# Reading a Nanobody Interface on a RelE/ParE Family Toxin

The surface covered here is mostly one face of a helix on a type II toxin-antitoxin system RelE/ParE family toxin from Gammaproteobacteria. Acidic side chains sit beside greasy and aromatic ones, with the chain's first residues and a nearby strand and loop at the edges. The binder is a nanobody, a single antibody domain that makes contact chiefly through its CDR loops.

Target sequence: MKTVVETENFEKKSNKIWTESEKEDFITWIAVRYKDGDVISGAQGVRKVRWRQGHSGKSGGVRVIYFNYLDDGEVWLLDIYPKNQQDNIKPTDAKKLKGDAK

Starting nanobody, the first baseline: QVQLVESGGGLVQAGGSLRLSCAASGFTISTYATHWYRQAPGKEREWVAAIFRVNDATHYADSVKGRFTISRDNAKNTVYLQMNSLKPEDTAVYYCNVMRYRPRRDLTSYWGQGTQVTVSS

In silico complex, binder last:
């Protein structure tokens, strides 16, 4: 189980998308399942994962951008956006999110 | 005092069933996400299943999908793991873990002591 850290960017965006309980459910899952997300090629280990909860008949789910810092035992949540508004994140943007987080 | 107690383990033949219980005292289990893990001798602890707060959503490891069912009984303050079609590779100590996240990066968790499950061929 990893420590989960919200960046300021993630906190602000997730508060507009999720209820407190929805955010908690994701965080308690990613703390354990941080390896389930796809590595973004060329983004120095930044990962993306889709998360969907509850509503099968709606435009649902989000994509979360995150990084697992091995030396700190921490998972840093970098960005979130609704799936229906997604373009694939560019590797350079993913690297920038990681670099800006610390 | 906050406590989680697992029970329901034992010796069972392959193809058999067991129901594990994770009973909470000192807190309300439905306000936490609950996970089951298992640890076989000489192996790292492996995640098995979870039940979450929103809509009682459930998730399972691929190795147990279709065979195991996690559920919660709020009146008894207890989470269950129904294990069907048991295989020798399911032999392990099974642990329940509850987790709660607070907005300021506080991940709170509690563990039970574990219950042994042994599946004979």
């Amino acid at each position: 189980m990893k420590t989960v850290v919200e960046t300021e960017n993630f906190e602000k965006k997730s508060n507009k998308i999720w209820t407190e309980s929805e955010k908690e459910d994701f965080i308690t899952w990613i703390a354990v399942r941080y390896k389930d997300g796809d590595v973004i090629s060329g983004a120095q280990g930044v990962r993306k994962v889709r998360w969907r909860q509850g509503h099968s008949g709606k435009s649902g789910g989000v994509r979360v951008i995150y990084f697992n810092y091995l030396d700190d035992g921490e998972v840093w949540l970098l960005d979130i956006y609704p799936k229906n508004q997604q373009d694939n994140i560019k590797p350079t943007d993913a690297k920038k999110l990681k670099g800006d987080a610390k | 005092q906050v406590q989680l107690v697992e029970s329901g383990g034992g010796l069972v033949q392959a193809g058999g069933s067991l129901r594990l219980s994770c009973a909470a005292s000192g807190f309300t289990i439905s306000t936490y996400a609950t996970h089951w893990y298992r640890q076989a001798p000489g192996k790292e602890r492996e995640w098995v299943a979870a039940i979450f707060r929103v809509n009682d959503a459930t998730h399972y490891a691929d190795s147990v999908k279709g065979r195991f069912t996690i559920s919660r009984d709020n009146a008894k303050n207890t989470v269950y793991l129904q294990m069907n079609s048991l295989k020798p590779e399911d032999t392990a100590v099974y642990y329940c873990n509850v987790m709660r996240y607070r907005p300021r990066r506080d991940l709170t968790s509690y563990w039970g002591q574990g219950t042994q499950v042994t599946v004979s061929s």

Residues are numbered straight along each chain, not by an antibody scheme. On the target, E22, E24 and D25 supply negative charge, while I27, W29, V32 and W51 supply greasy or aromatic surface. M1, E6 and Q53 lie around them.

The structures are computed, and so is every verdict on whether an edit strengthens, weakens or maintains binding; nothing here was measured. Every edit is made in the binder, on the baseline of the moment.

## Trial 1: N55→E

Q: N55, in CDR2, only grazes the target's G54 and H55. What is the predicted binding consequence of N55→E?

A: None; the variant is predicted to bind about as well, and the baseline stays. E55 now rests against G54. One modest contact at the rim is probably too little to matter.

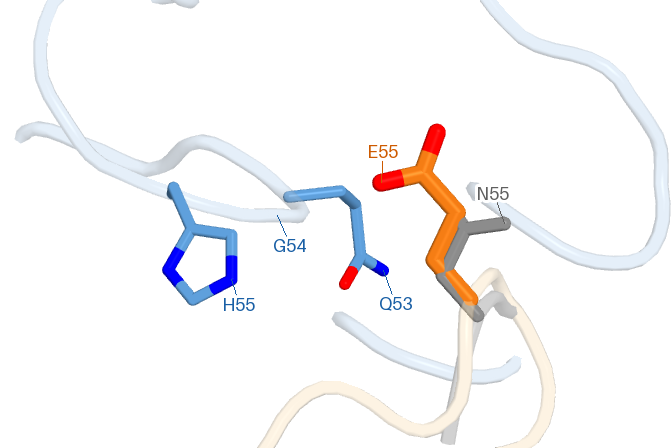
N55→E in close-up, with the old side chain gray, the new one orange, and the target's Q53, G54 and H55 blue. Only one of the repeated predictions is pictured each time, with dashes for its possible hydrogen bonds; the discussion ignores those that don't recur across predictions.

## Trial 2: R53→Y, V54→N, M99→S, Y101→M

Q: In CDR2, R53 forms a salt bridge with the target's E24, and V54 nestles among S21, E22, D25 and Q53. In CDR3, M99 touches M1, T28 and V32, while Y101 hydrogen-bonds to E6 and lies against E24 and I27. With all four edited, is the variant a poorer predicted binder than the baseline?

A: Yes, far poorer by prediction, so the baseline stays. The model gives no trustworthy placement for the new side chains. Losing the positive charge facing E24 may contribute, but four edits together cannot be told apart.

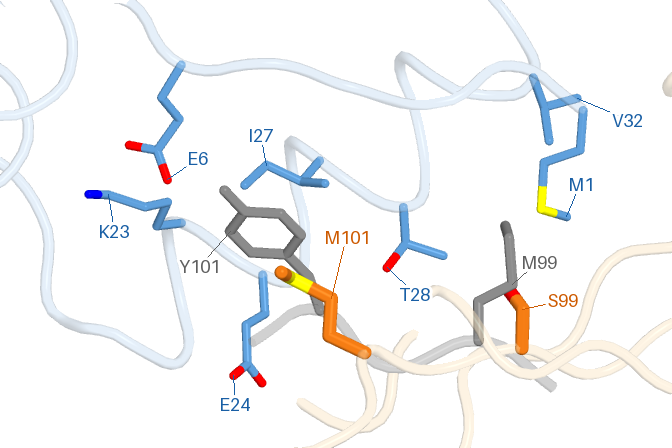
Y101→M and M99→S in close-up, with the target's M1, E6, K23, E24, I27, T28 and V32.

## Trial 3: F52→H

Q: F52, in CDR2, lies against the target's D25, W29 and W51. Better, worse or tie: which tag does F52→H earn in the prediction?

A: Worse, and the baseline stays. H52 has no reliable modelled position, so there are no new contacts to read. Histidine is more polar than phenylalanine, which may suit the two tryptophans less well.

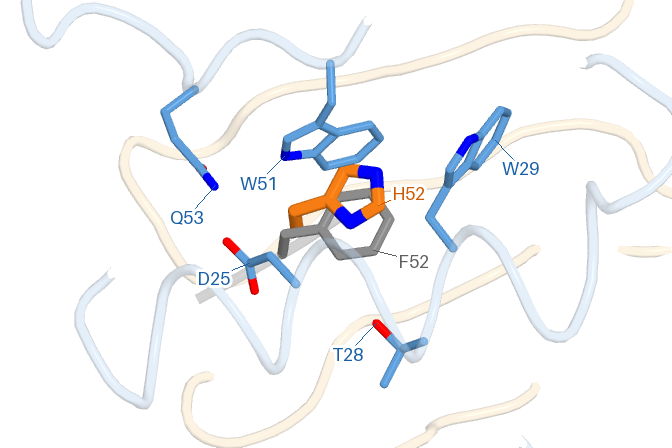
F52→H in close-up, with the target's D25, T28, W29, W51 and Q53.

## Trial 4: R53→K

Q: R53 has a salt bridge and side-chain contact with the target's E24, and its backbone hydrogen-bonds to D25. What is the predicted binding consequence of R53→K?

A: Improvement, and the variant becomes the baseline. K53 keeps every one of those contacts. The preserved positive charge fits the acidic surroundings, but the contacts do not show why lysine should outdo arginine.

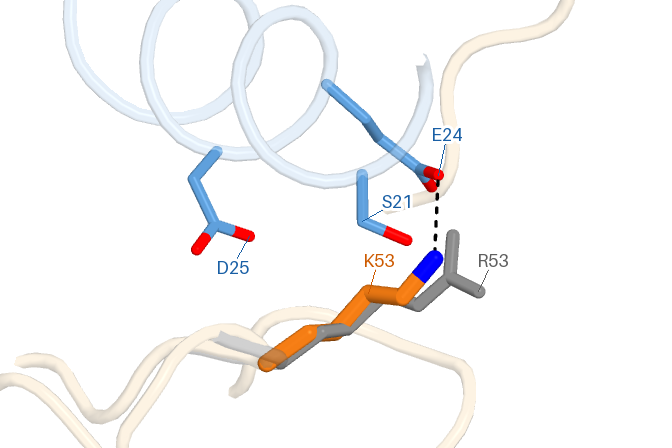
R53→K in close-up, with the target's S21, E24 and D25.

## Trial 5: V54→A

Q: V54 touches the target's S21, E22 and D25, and its backbone hydrogen-bonds to D25. Is V54→A a poorer predicted binder than the baseline?

A: Yes, far poorer by prediction, and the baseline stays. A54 keeps the backbone bond and still meets S21 and E22, but its side chain no longer reaches D25. The likely cost is lost bulk, since alanine is smaller than valine.

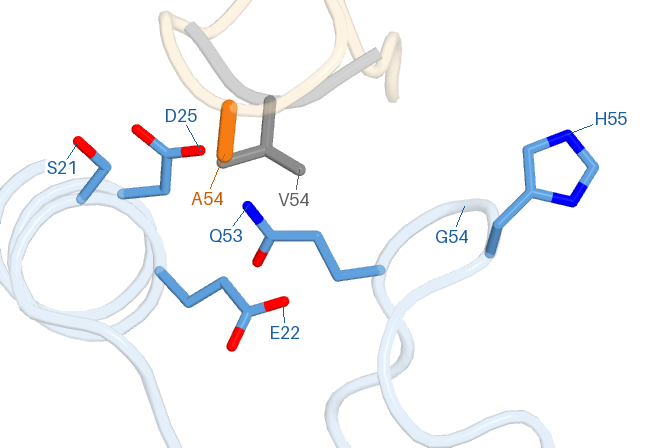
V54→A in close-up, with the target's S21, E22, D25, Q53, G54 and H55.

## Trial 6: F52→I

Q: F52 still lies against the target's D25, W29 and W51. Better, worse or tie: how is F52→I predicted to bind?

A: Worse, so the baseline stays. I52 keeps D25 and W51 but gives up W29. Elsewhere the binder's H59 reaches W29 and its H35 reaches V32. Losing the aromatic ring may hurt, though these gains mean the contacts explain the result only in part.

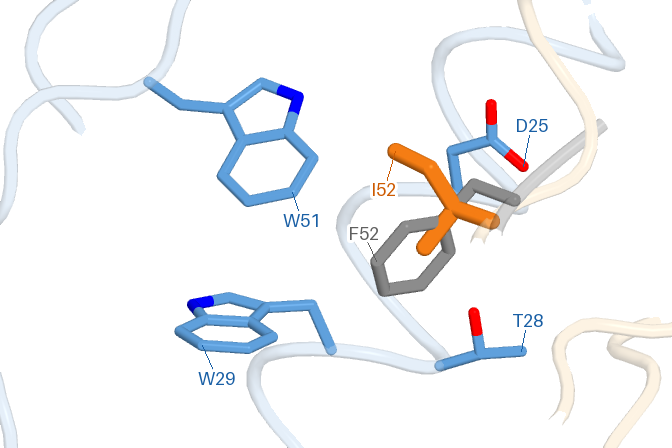
F52→I in close-up, with the target's D25, T28, W29 and W51.

## Trial 7: N55→G

Q: In this baseline N55 just brushes the target's S56. What is the predicted binding consequence of N55→G?

A: None; binding is predicted to be about equal, and the baseline stays. G55 has no lasting contact with the target. As there was so little to lose, the tie is unsurprising.

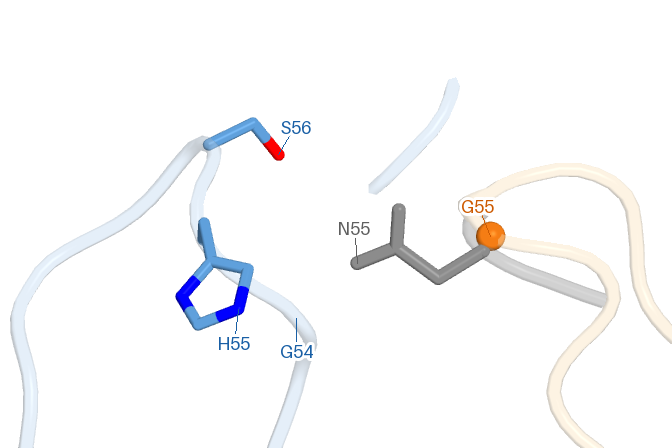
N55→G in close-up, with the target's G54, H55 and S56.

## Trial 8: M99→L

Q: M99, in CDR3, sits against the target's M1, T28 and V32. Is M99→L a poorer predicted binder than the baseline?

A: No, it is predicted to be a better one, and it becomes the baseline. L99 keeps M1 and T28 but not V32. The binder's H35 now touches V32 and its side chain hydrogen-bonds to the backbone of T28, while L107 lets go of T28. Leucine keeps the position greasy, and H35's new contacts may help.

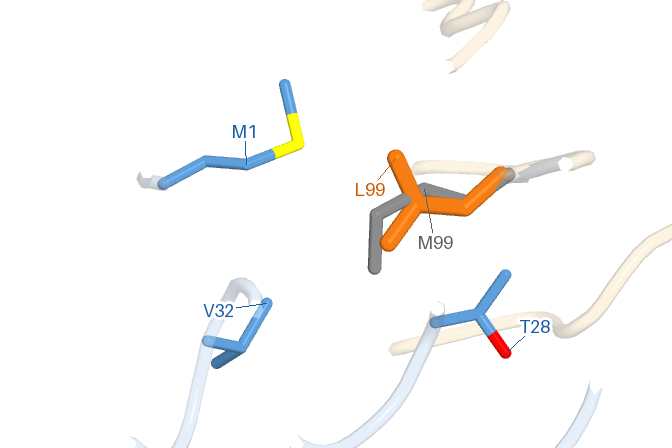
M99→L in close-up, with the target's M1, T28 and V32.

## Trial 9: L99→T, R100→H, Y101→F, S109→R

Q: L99 touches the target's M1 and T28, R100 only skims E24 and T28, and S109 meets M1. Y101 hydrogen-bonds to E6, lies against E6 and I27, and has a backbone bond to E24. Better, worse or tie: what is predicted for the four edits together?

A: Far worse, and the baseline stays. None of the four new residues is placed with confidence. Phenylalanine lacks tyrosine's hydroxyl and threonine is more polar than leucine, so either could contribute, but the blame cannot be divided.

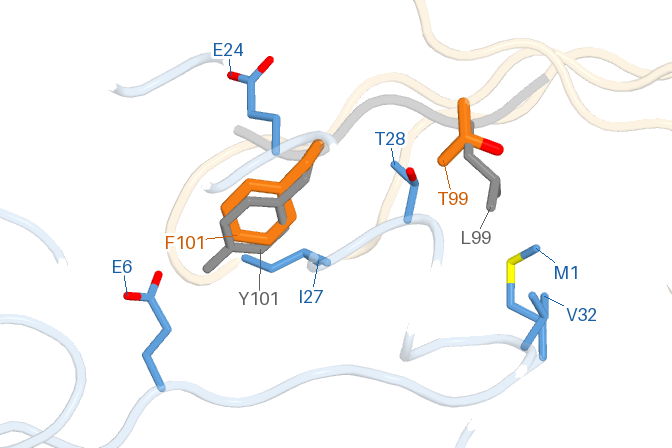
Y101→F and L99→T in close-up, with the target's M1, E6, E24, I27, T28 and V32.

## Trial 10: R102→L

Q: R102, in CDR3, has no lasting contact with the target. What is the predicted binding consequence of R102→L?

A: None; the prediction is a tie, and the baseline stays. L102 does not reach the target either. The binder's A57 loses its touch on Q53, with no visible effect on the verdict.

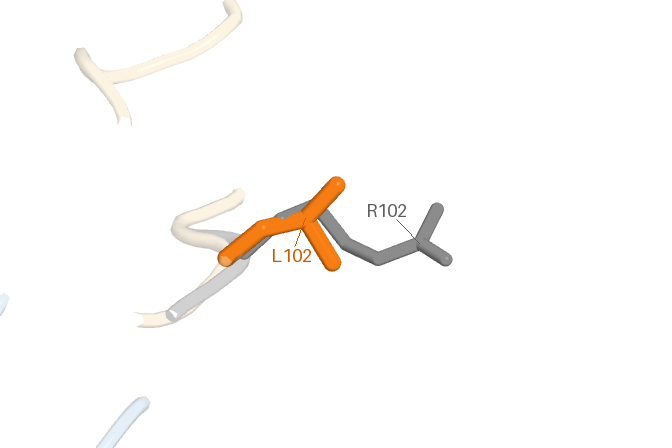
R102→L in close-up, with no target residue near enough to be drawn.

## Trial 11: F52→L, V54→I, R100→H, Y101→I

Q: F52 meets the target's D25, T28, W29 and W51, and V54 meets S21, E22, D25 and G54. R100 only skims E24 and T28, while Y101 holds its hydrogen bond to E6. Is this variant a poorer predicted binder than the baseline?

A: Yes, far poorer by prediction, and the baseline stays. L52 keeps only D25 and W51, I54 loses side-chain contact with D25, H100 touches nothing lastingly, and I101 keeps only I27. Isoleucine cannot replace tyrosine's hydrogen bond to E6, a plausible part of the loss, but the edits are not separated.

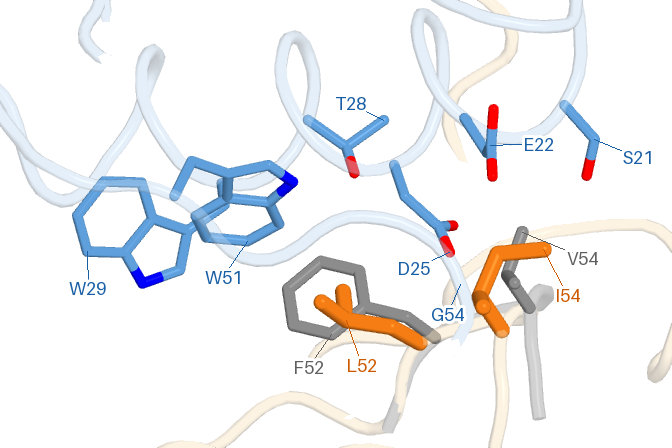
V54→I and F52→L in close-up, with the target's S21, E22, D25, T28, W29, W51 and G54.

## Trial 12: F52→L, A57→S, H59→Y, L107→I

Q: F52 meets the target's D25, T28, W29 and W51; A57 meets Q53; H59 meets W51; and L107, in CDR3, meets M1. Better, worse or tie: what is predicted for this set?

A: Better, and the variant becomes the baseline. L52 keeps D25 and W51, and S57 stays on Q53. Y59 spans W29 and W51, and its side chain hydrogen-bonds to the backbone of R52. I107 adds I27 to M1. Tyrosine's aromatic ring may make up for the one lost at 52, though no single edit can claim the gain.

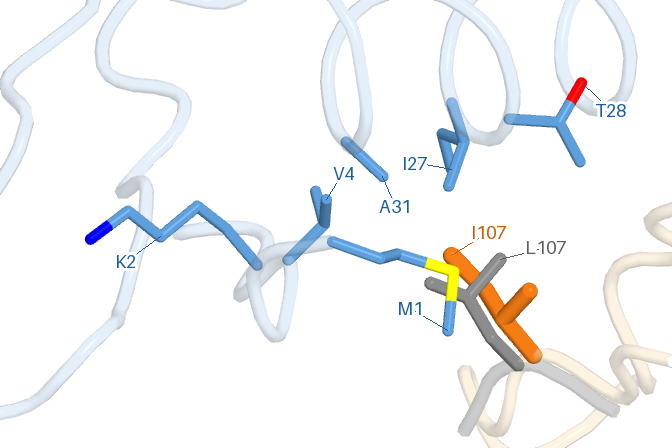
L107→I in close-up, with the target's M1, K2, V4, I27, T28 and A31.

## Trial 13: R102→L

Q: The same edit returns on the new baseline, where R102 again has no lasting contact with the target. What is its predicted binding consequence?

A: None; it is again a predicted tie, and the baseline stays. L102 remains out of reach of the target, which fits the lack of effect.

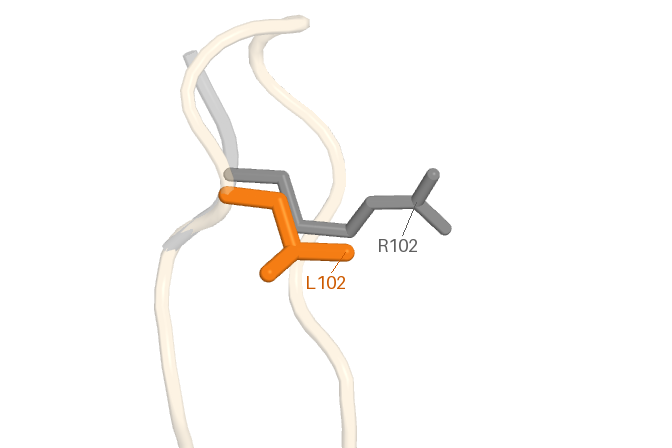
R102→L in close-up on the newer baseline, with no target residue near enough to be drawn.

## Trial 14: L52→I, K53→F, Y59→I, I107→V

Q: L52 touches the target's D25 and W51, K53 has its salt bridge with E24, Y59 spans W29 and W51, and I107 meets M1 and I27. Is the variant a poorer predicted binder than the baseline?

A: Yes, far poorer by prediction, and the baseline stays. No new side chain has a dependable position. Phenylalanine carries no charge to pair with E24, which may be part of the cost, but the edits came together.

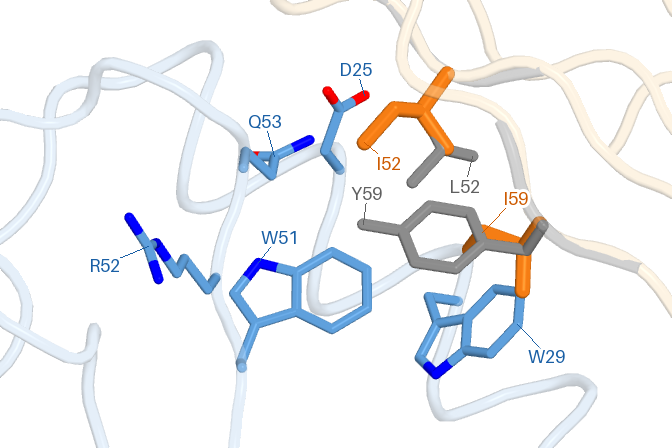
Y59→I and L52→I in close-up, laid onto the earlier design's pose, with the target's D25, W29, W51, R52 and Q53.

## Trial 15: K53→R

Q: K53 has a salt bridge with the target's E24, a backbone hydrogen bond to D25, and side-chain contact with D25. Better, worse or tie: what is predicted for K53→R?

A: Worse, so the baseline stays. R53 keeps the salt bridge and the backbone bond but loses the side-chain contact with D25. That loss may contribute; charge alone cannot explain the verdict, since both residues are positive.

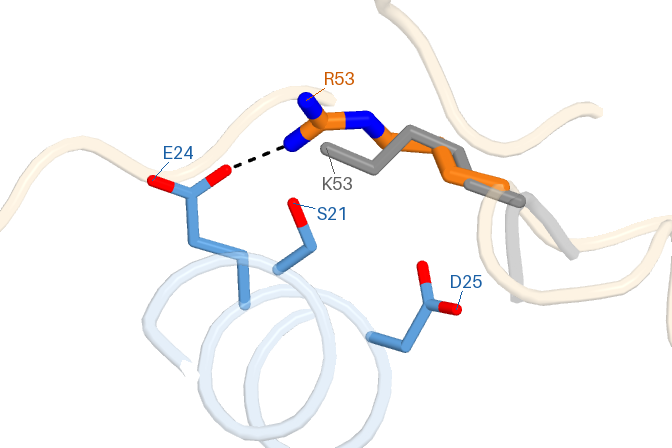
K53→R in close-up, with the target's S21, E24 and D25.

## Trial 16: L52→F, Y59→H, R105→G, I107→V

Q: L52 touches the target's D25 and W51; Y59 spans W29 and W51 and bonds to the backbone of R52; R105 has no lasting contact; I107 meets M1 and I27. What is the predicted binding consequence of the set?

A: Decline, and the baseline stays. F52 regains W29, and the binder's S57 gains a hydrogen bond to Q53. But H59 merely grazes W29, V107 keeps only M1, G105 just skims V4, and H35 leaves V32. Tyrosine's lost contacts may outweigh the gains, though the set cannot be untangled.

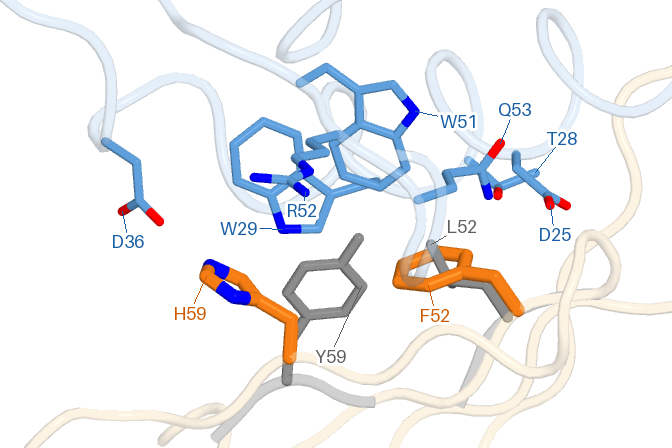
L52→F and Y59→H in close-up, with the target's D25, T28, W29, D36, W51, R52 and Q53.

## Trial 17: Y101→M

Q: Y101 hydrogen-bonds to the target's E6 and lies against E24 and I27. Is Y101→M a poorer predicted binder than the baseline?

A: Yes, far poorer by prediction, and the baseline stays. M101 still touches E24 and I27 and adds T28, but the bond to E6 is gone. Methionine has no hydroxyl, so that lost bond is the likeliest reason. Nearby, I107 gains T28, L99 loses M1 and H35 loses V32.

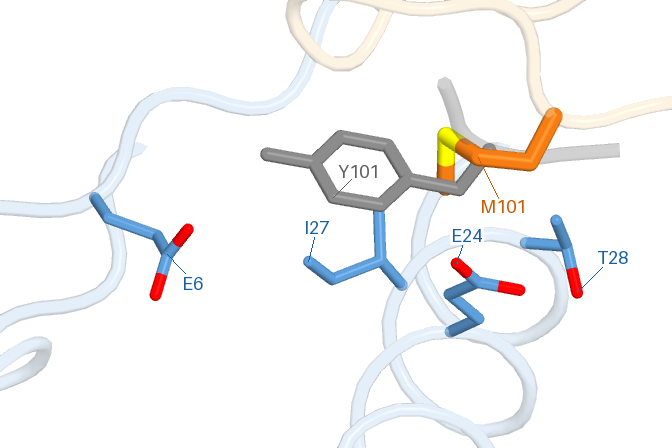
Y101→M in close-up, with the target's E6, E24, I27 and T28.

## The overall best design

The best design is the one from trial 12. It differs from the start by F52→L, R53→K, A57→S, H59→Y, M99→L and L107→I, and is predicted to bind far better than the start.

Final sequence: QVQLVESGGGLVQAGGSLRLSCAASGFTISTYATHWYRQAPGKEREWVAAILKVNDSTYYADSVKGRFTISRDNAKNTVYLQMNSLKPEDTAVYYCNVLRYRPRRDITSYWGQGTQVTVSS

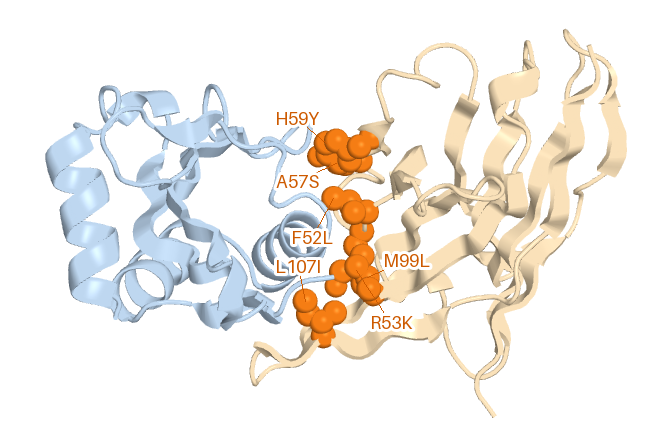
The whole final complex, with the target pale blue, the binder pale orange, and the side chains that differ from the start as orange spheres.

## What this target wants from a binder

The predictions favor a positive residue at binder position 53, facing the target's E24 and D25. Lysine is preferred to arginine in both direct comparisons, for reasons the contacts only partly show.

At 54 they favor valine: alanine alone is far worse, while asparagine and isoleucine appear only in failing sets. At 101 they favor tyrosine, whose hydrogen bond to E6 is lost with methionine, a large predicted setback even when made alone.

Around W29 and W51, positions 52 and 59 are best read together. With histidine at 59, phenylalanine at 52 is favored over histidine or isoleucine. Leucine at 52 succeeds alongside tyrosine at 59, but in a set that leaves their separate shares unknown.

Near M1 and T28, a greasy residue at 99 is favored, leucine over methionine. Isoleucine at 107 belongs to the best set, but its own worth is untested.

Positions 55 and 102 carry little of the interface, and the edits tried there are predicted to be neutral. What the predictions advise against is trimming V54, removing Y101's hydrogen bond or, more tentatively, giving up the positive charge at 53.